# Antibody Fv variants against a Cereibacter DUF982 protein

Target, a DUF982 domain-containing protein from Cereibacter: MRPKLFEYPYRVIRWSTTGTMIEEVAGAAHFSVALAAFEAALNAWRDEEMTLQQGARIMRKGLRPREAPTADGSARSISEGTD

Starting Fv: VH: QVQLQESGPGLVKPSETLSLTCTVSGGSISSRSYNWGWIRQPPGKGLEWIGSISSRGITDYNPSLKSRVTISVDTSKNQFSLKMNSMTAADTAVYYCAREGELALDGRYRIVIFTFAYWGQGTLVTVSS VL: QSALTQPPSVSGAPGQRVAISCTGSSANNVSIEEAHWYQQLPRTAPKLLIYGNDNRPSGVPDRFSGSQSGTSASLVITGLQPEDEADYFCQSIDSDQVADVFGTGTKVTVL

Predicted structure:
């Protein structure tokens, strides 16, 4: 059973499509462990934003998009903008 | 288009409190997409992170400065601020405000990384009697 | 206060290659998980040059490149030009102290 004596400094958080927090899916004492968990979370959920945070400070943000239909009805990757 | 501008006194007496404000234009300080930070640079020396604040007002501070630093946000003025108590001559530096986020790493998973892409011009703060 | 270690200076003739190392402080056991690099021209604010080890923001020439391996990161400038004379700082995270950490800085001189 995990002790309740401290909270982890790095957290991976799953957010709803409307921008509300769904859950903290991982916590870690070390950044490299949190980063591995963040990458795993991106493969576990679709179309929901994941953040890796140091407390409330965002270190990473990512999202595994749903396949989008193409103009001919076939599935394809969604282009995404950054910046 | 985002621009950051530091403002505040250029001279502070020893033991007094520094108060600086960063005014953000061309973007909203309330956006979840960004963190906001303060960094300083003593003349002729390197950069030192002071602390950062999220859009929700939660702060993280450099452990060596944490006991005397407060960073806050005023969303109505689109500003964030630094308050640093008990100033000494060692605190003489150029103080920068900066925005963290959102730099693309991976397009497939829309991964962005947060680091300081936009900086203010900096303001020199001298601690002297 | 922890800092990442950089050589104080490096130099090269125009057209040559210079490399700047960035290593974690042995006193704090800071490892380089990811490195960012900043160029600072005299009397100006730092400018982001490389992020996430090896990515260039728009507008940064491809003669600047970065890499990370184990306990260190490196910035390489090929085809050195007079306008590259500046101070260069690395930045990473101190995974143990939950803090941003900047390097001590390297002055690049173009001979």
């Amino acid at each position: 059973m995990r002790p309740k004596l401290f909270e982890y400094p790095y957290r991976v958080i799953r957010w709803s499509t409307t921008g509300t927090m769904i859950e903290e899916v991982a916590g870690a004492a070390h950044f490299s462990v949190a980063l591995a968990a963040f990458e795993a979370a991106l493969n576990a959920w679709r179309d929901e934003e994941m953040t890796l945070q140091q407390g409330a400070r965002i270190m990473r943000k990512g999202l595994r998009p749903r396949e989008a239909p193409t103009a001919d009805g076939s599935a394809r990757s969604i282009s995404e903008g950054t910046d | 288009q985002v621009q950051l501008q530091e403002s505040g006194p250029g001279l502070v007496k020893p033991s007094e409190t520094l108060s600086l404000t960063c005014t953000v234009s061309g973007g909203s300080i309330s956006s979840r997409s960004y963190n906001w930070g303060w960094i300083r640079q003593p003349p002729g020396k390197g950069l030192e992170w002071i602390g950062s604040i999220s859009s929700r007002g939660i702060t993280d501070y450099n452990p060596s400065l944490k006991s005397r630093v407060t960073i806050s946000v005023d969303t109505s003025k689109n500003q964030f601020s630094l308050k640093m108590n008990s100033m000494t001559a060692a605190d003489t530096a150029v103080y920068y405000c900066a925005r963290e986020g959102e730099l693309a790493l991976d397009g497939r998973y829309r991964i962005v990384i947060f680091t300081f892409a936009y900086w203010g011009q900096g303001t020199l703060v001298t601690v002297s009697s | 206060q922890s800092a990442l270690t950089q050589p104080p200076s490096v130099s090269g003739a125009p057209g040559q290659r210079v490399a700047i190392s960035c290593t974690g402080s042995s006193a704090n056991n800071v490892s380089i998980e990811e490195a960012h690099w900043y160029q600072q021209l005299p009397r100006t604010a730092p400018k982001l040059l490389i992020y996430g080890n090896d990515n260039r923001p728009s507008g940064v020439p491809d003669r600047f490149s970065g890499s990370q391996s184990g306990t260190s990161a490196s910035l390489v400038i090929t085809g050195l030009q007079p306008e590259d004379e500046a101070d260069y700082f690395c930045q990473s995270i101190d995974s143990d102290q939950v803090a941003d950490v900047f390097g001590t800085g390297t002055k690049v001189t173009v001979l």

The site centered on the target strand running from Arg57 to Leu63, whose backbone paired with heavy CDR-H3. Acidic antibody residues formed salt bridges with target Arg57, Arg60 and Lys61, while the light chain covered target Tyr10, Phe31 and Gln54. Numbering is sequential along each chain, rather than by an antibody scheme. All structures and binding effects described here were computed, and none was measured.

## CDR-H3 and the neighboring loops

The first variant combined heavy arginine 110 to aspartate, heavy phenylalanine 114 to proline and light serine 95 to threonine. Predicted affinity fell. Heavy Phe114 had lain against target Ile58, Met59 and Arg60 and bonded to the Met59 backbone; in the shifted pose, proline reached only Arg57. Proline lacks an amide hydrogen and may have disrupted strand pairing, although heavy 110 also lost its salt bridge to target Glu80, and light 95 left target His30.

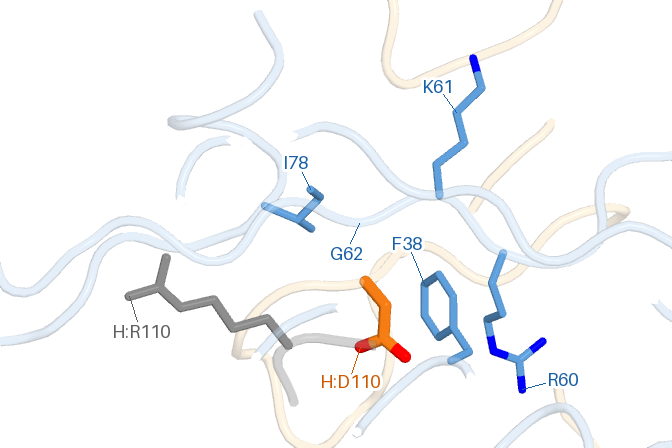
Heavy arginine 110 to aspartate near target Phe38, Lys61 and Gly62, with the old side chain gray, the new one orange and target residues blue. Each close-up shows one of several predicted models, with close polar atoms joined by dashes; a bond that most other predictions lack is treated as absent in the text.

Heavy aspartate 60 to asparagine, with light glutamate 33 to leucine, scored below the running best, still the starting design. The asparagine bonded to the backbone of target Gln54, and the leucine kept glutamate's packing against target Phe31 and Ser32. These contacts did not explain the decline.

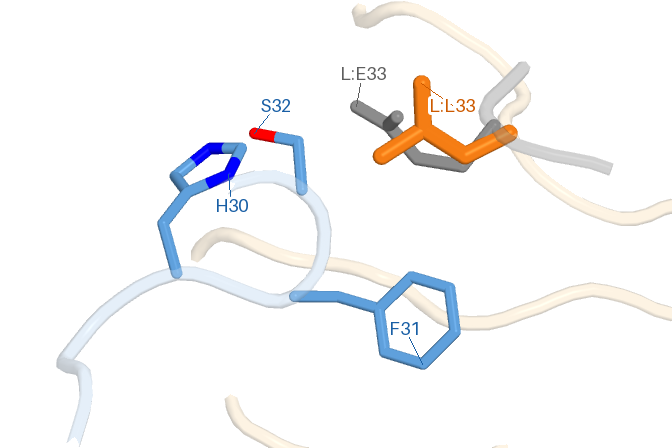
Light glutamate 33 to leucine beside target His30, Phe31 and Ser32.

With heavy tyrosine 109 to serine and light glutamate 34 to lysine, predicted affinity fell sharply. The variant could not be placed reliably on the target. The tyrosine had touched target Leu42, Asn43 and Arg64, and the glutamate had paired with target Arg60. Loss of the ring and repulsion between lysine and arginine were both plausible causes.

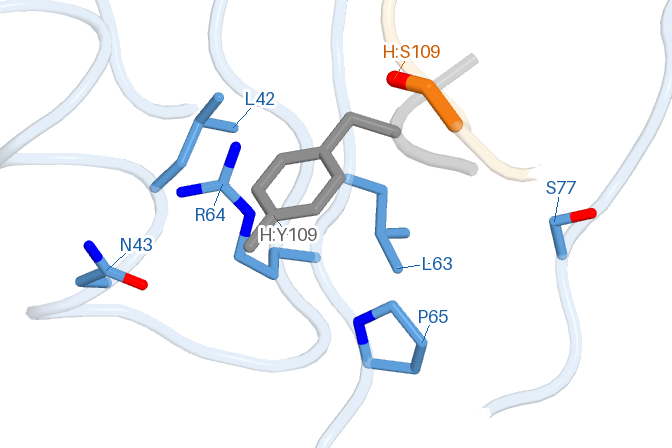
Heavy tyrosine 109 to serine, with target Leu42, Asn43, Leu63 and Arg64.

Heavy aspartate 106 to alanine plus heavy isoleucine 113 to proline was expected to hurt binding. Again the pose was uncertain. The aspartate had made no consistent contact, whereas the isoleucine had rested on target Arg60, so a proline within the paired stretch of CDR-H3 seemed the likelier cause.

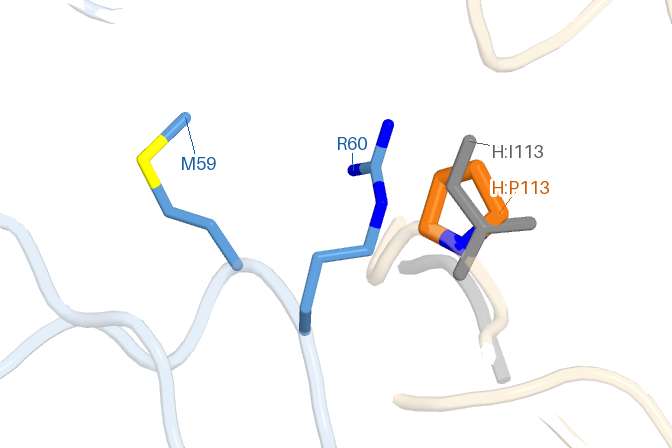
Heavy isoleucine 113 to proline beside target Met59 and Arg60.

Changing heavy isoleucine 111 to aspartate and light serine 95 to tyrosine lowered predicted affinity. The aspartate gave up hydrophobic packing against target Phe38 and Leu42, gaining a salt bridge to Arg64 but sitting near the like-charged Glu39. Heavy Tyr109 also lost its hydrogen bonds. These costs apparently outweighed light Tyr95's new contacts with target Tyr10 and Gln54.

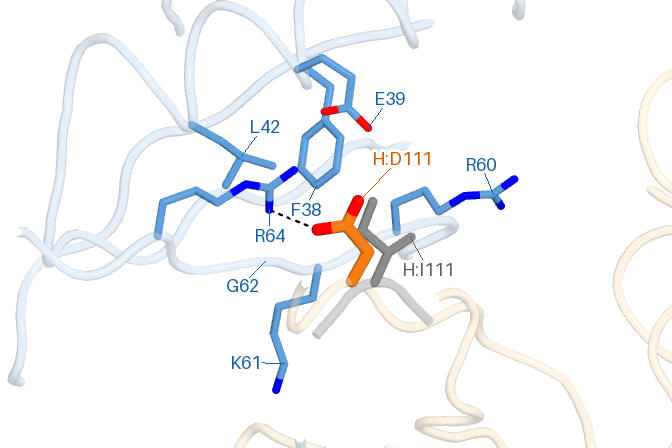
Heavy isoleucine 111 to aspartate among target Phe38, Glu39, Leu42 and Arg64.

## Around target Arg57 and Tyr10

A variant carrying heavy asparagine 35 to glutamine, heavy glutamate 102 to aspartate and light valine 98 to serine scored above the start and became the running best. The longer glutamine kept the bond to the target Ile58 backbone and added packing against that residue. Heavy 102 lost its salt bridge to target Lys61, against which heavy Phe114 now rested. Light Ser98 retained target Gln54 but released Pro9 and Tyr10. Closer packing along the strand may have helped, though no replacement was tested alone.

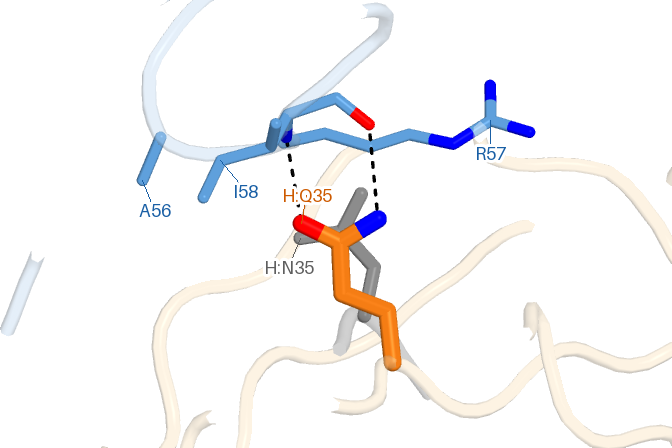
Heavy asparagine 35 to glutamine beside target Ala56, Arg57 and Ile58.

Heavy serine 52 to phenylalanine and light aspartate 100 to leucine left predicted affinity about level and were not retained. The serine's hydrogen bond and the aspartate's salt bridge to target Arg57 gave way to nonpolar contacts as the pose moved, suggesting that packing around this arginine could substitute for polar pairing.

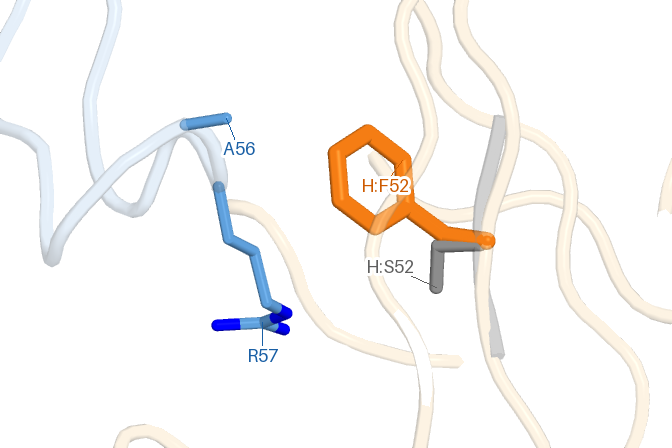
Heavy serine 52 to phenylalanine near target Ala56 and Arg57.

Predicted affinity fell with heavy serine 52 to glycine and heavy phenylalanine 114 to leucine. Glycine lost contact with target Arg57. In an altered pose, leucine preserved the backbone bond to target Met59 but no longer packed against it. Both smaller residues probably covered the strand less well, despite a new salt bridge from heavy Asp102 to target Lys61.

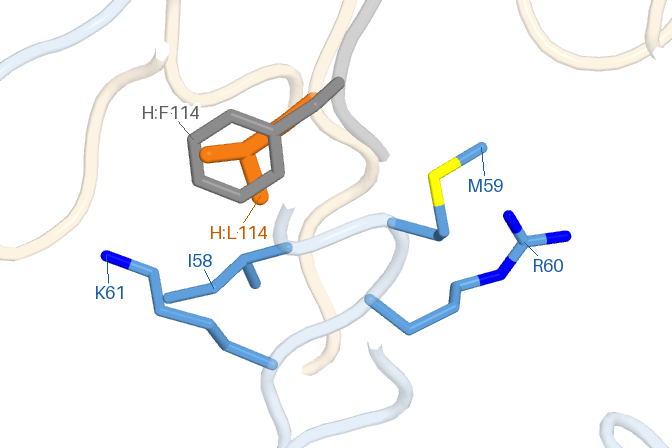
Heavy phenylalanine 114 to leucine along target Ile58 to Lys61.

Light valine 30 to isoleucine together with light isoleucine 93 to tryptophan was expected to help, and both entered the running best. Light 30 had no lasting target contact in either form. The tryptophan kept the packing against target Phe31 and Met59 and formed a hydrogen bond to Tyr10. Its indole, a broad ring with a polar nitrogen, was the more likely contributor. Meanwhile, heavy Glu100 lost its salt bridge to target Arg57.

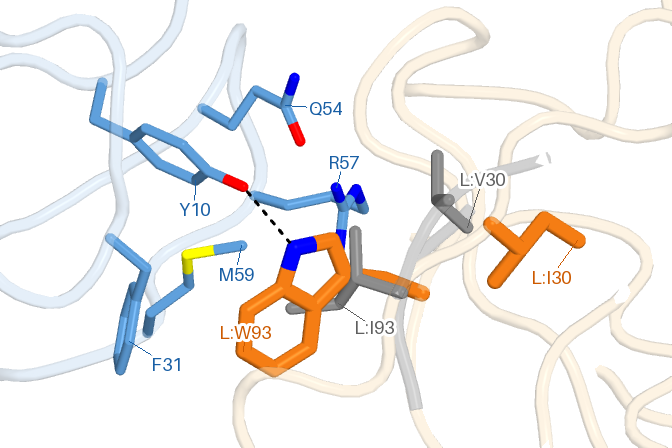
Light isoleucine 93 to tryptophan and valine 30 to isoleucine, with target Tyr10, Phe31 and Met59.

## The CDR-H3 tip and CDR-H1

The combination of heavy arginine 32 to serine, heavy tyrosine 109 to methionine and light glutamate 33 to threonine scored below the running best. Methionine still touched target Leu42 and Arg64 but lacked tyrosine's bonds to Asn43 and Leu63. The pose changed, taking heavy 32 from target Thr17 and Gly19 to Lys61, and light 33 from target Phe31 to Tyr10. Heavy Gln35 also lost target Ile58, so the cost may have been widely spread.

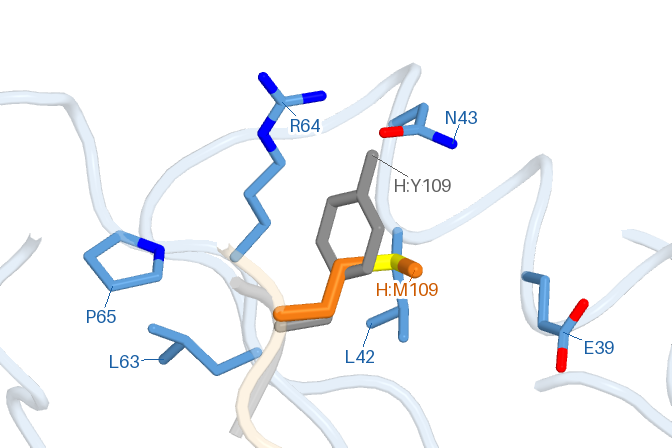
Heavy tyrosine 109 to methionine near target Leu42, Asn43 and Arg64.

Heavy arginine 110 to serine with heavy isoleucine 113 to glycine brought a large fall in predicted affinity. Serine bonded to the target Lys61 backbone, where arginine had made only glancing contact. Glycine lost the packing against target Arg60, and in the rearranged complex heavy Ile111 left target Phe38. A missing side chain and a more flexible backbone at heavy 113 could have loosened the loop.

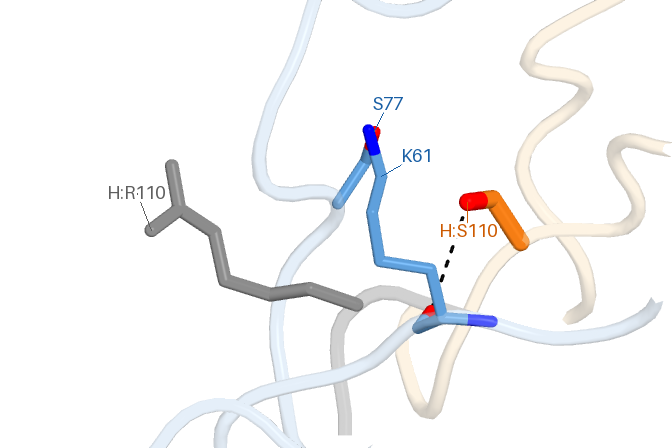
Heavy arginine 110 to serine, with target Lys61 and Ser77.

A heavy-chain variant with arginine 32 to lysine, serine 33 to glycine and arginine 110 to histidine scored far below the running best. Lysine exchanged target Thr17 and Gly19 for Asp83, glycine remained peripheral, and histidine settled against target Pro65 and Ile78. Heavy Asp60 lost contact with target Ala56 and Arg57. These changes did not clearly account for so large a drop.

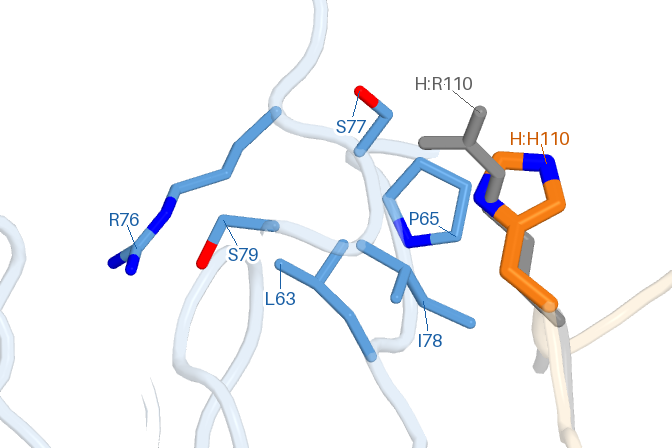
Heavy arginine 110 to histidine near target Leu63, Pro65 and Ile78.

## Along the central target strand

Heavy serine 54 to phenylalanine and light aspartate 94 to arginine were expected to make little difference and were not kept. Both positions had only grazed the target. The ring now lay against target Ala56 and Arg57, and the arginine's backbone bonded to target Gln54. Heavy Asp60 lost its contacts with target Ala56 and Arg57, perhaps canceling the gain.

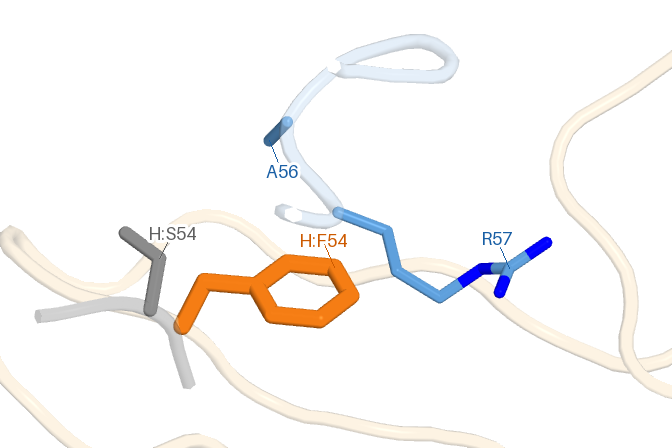
Heavy serine 54 to phenylalanine beside target Ala56 and Arg57.

After heavy glutamate 100 to methionine and heavy valine 112 to methionine, predicted affinity rose, giving a new running best. Heavy Met100 packed against target Arg57, which the glutamate had ceased to engage. Heavy Met112 kept valine's backbone bond and packing with target Lys61. As the pose adjusted, the bond to the target Leu63 backbone passed from heavy Tyr109 to Arg110. Exchanging an idle charge for flexible nonpolar contact may have helped, but the replacements were not separated.

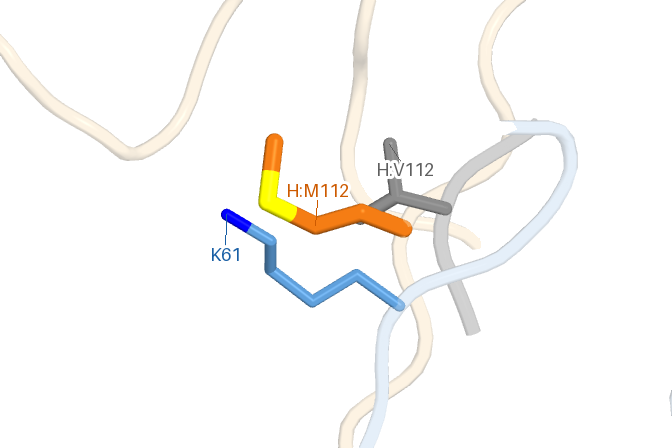
Heavy valine 112 to methionine beside target Lys61.

Heavy tyrosine 109 to histidine plus heavy isoleucine 113 to valine scored about level with the running best and was set aside. Valine maintained contact with target Arg60, while histidine lost target Leu42, Asn43 and Arg64 in a shifted pose. Tyrosine may have mattered less once its neighbor supplied the backbone bond to target Leu63.

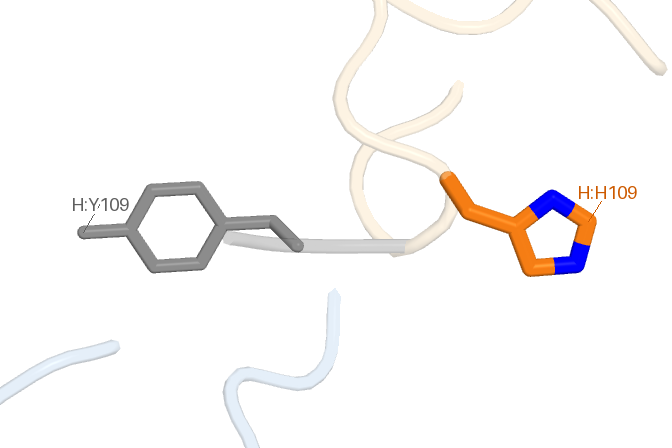
Heavy tyrosine 109 to histidine, with no target residue near enough to draw.

Predicted affinity held roughly steady with heavy arginine 110 to serine and light glycine 52 to alanine, and neither was adopted. Serine kept the backbone bond to target Leu63, and light 52 still only brushed target Arg60. This pointed to heavy Gly113 as the main liability in the earlier variant containing heavy Ser110, although the backgrounds differed.

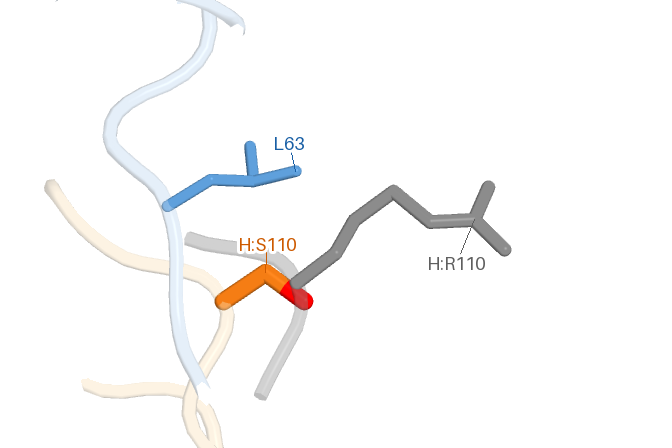
Heavy arginine 110 to serine beside target Leu63.

## The whole interface

The best design overall carried heavy Gln35, Met100, Asp102 and Met112 with light Ile30, Trp93 and Ser98. It scored far above the start, and its interface was predicted with confidence.

Final Fv: VH: QVQLQESGPGLVKPSETLSLTCTVSGGSISSRSYQWGWIRQPPGKGLEWIGSISSRGITDYNPSLKSRVTISVDTSKNQFSLKMNSMTAADTAVYYCARMGDLALDGRYRIMIFTFAYWGQGTLVTVSS VL: QSALTQPPSVSGAPGQRVAISCTGSSANNISIEEAHWYQQLPRTAPKLLIYGNDNRPSGVPDRFSGSQSGTSASLVITGLQPEDEADYFCQSWDSDQSADVFGTGTKVTVL

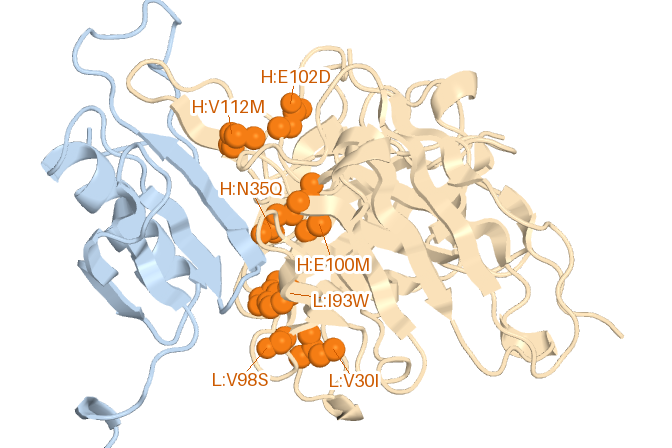
The final complex, with the target pale blue, the binder pale orange and side chains that differ from the start as orange spheres.

The predictions favored a CDR-H3 whose backbone, at heavy 110, 112 and 114, paired with target Leu63, Lys61 and Met59. They favored hydrophobic side chains along it: isoleucine at heavy 111, isoleucine or valine at 113, and phenylalanine at 114, with methionine at 100 and 112. Heavy 110 accepted arginine or serine in the final background. Elsewhere, the favored combination placed heavy Gln35 against the target backbone, light Trp93 against target Tyr10 and Met59, and light Glu34 opposite target Arg60. Target Arg57 accepted either polar or nonpolar partners.

Because replacements always came in groups, the features to avoid remained inferences. The predictions disfavored variants with proline or glycine in the paired stretch, an acid at heavy 111, a positive charge at light 34, or the loss of heavy Arg32.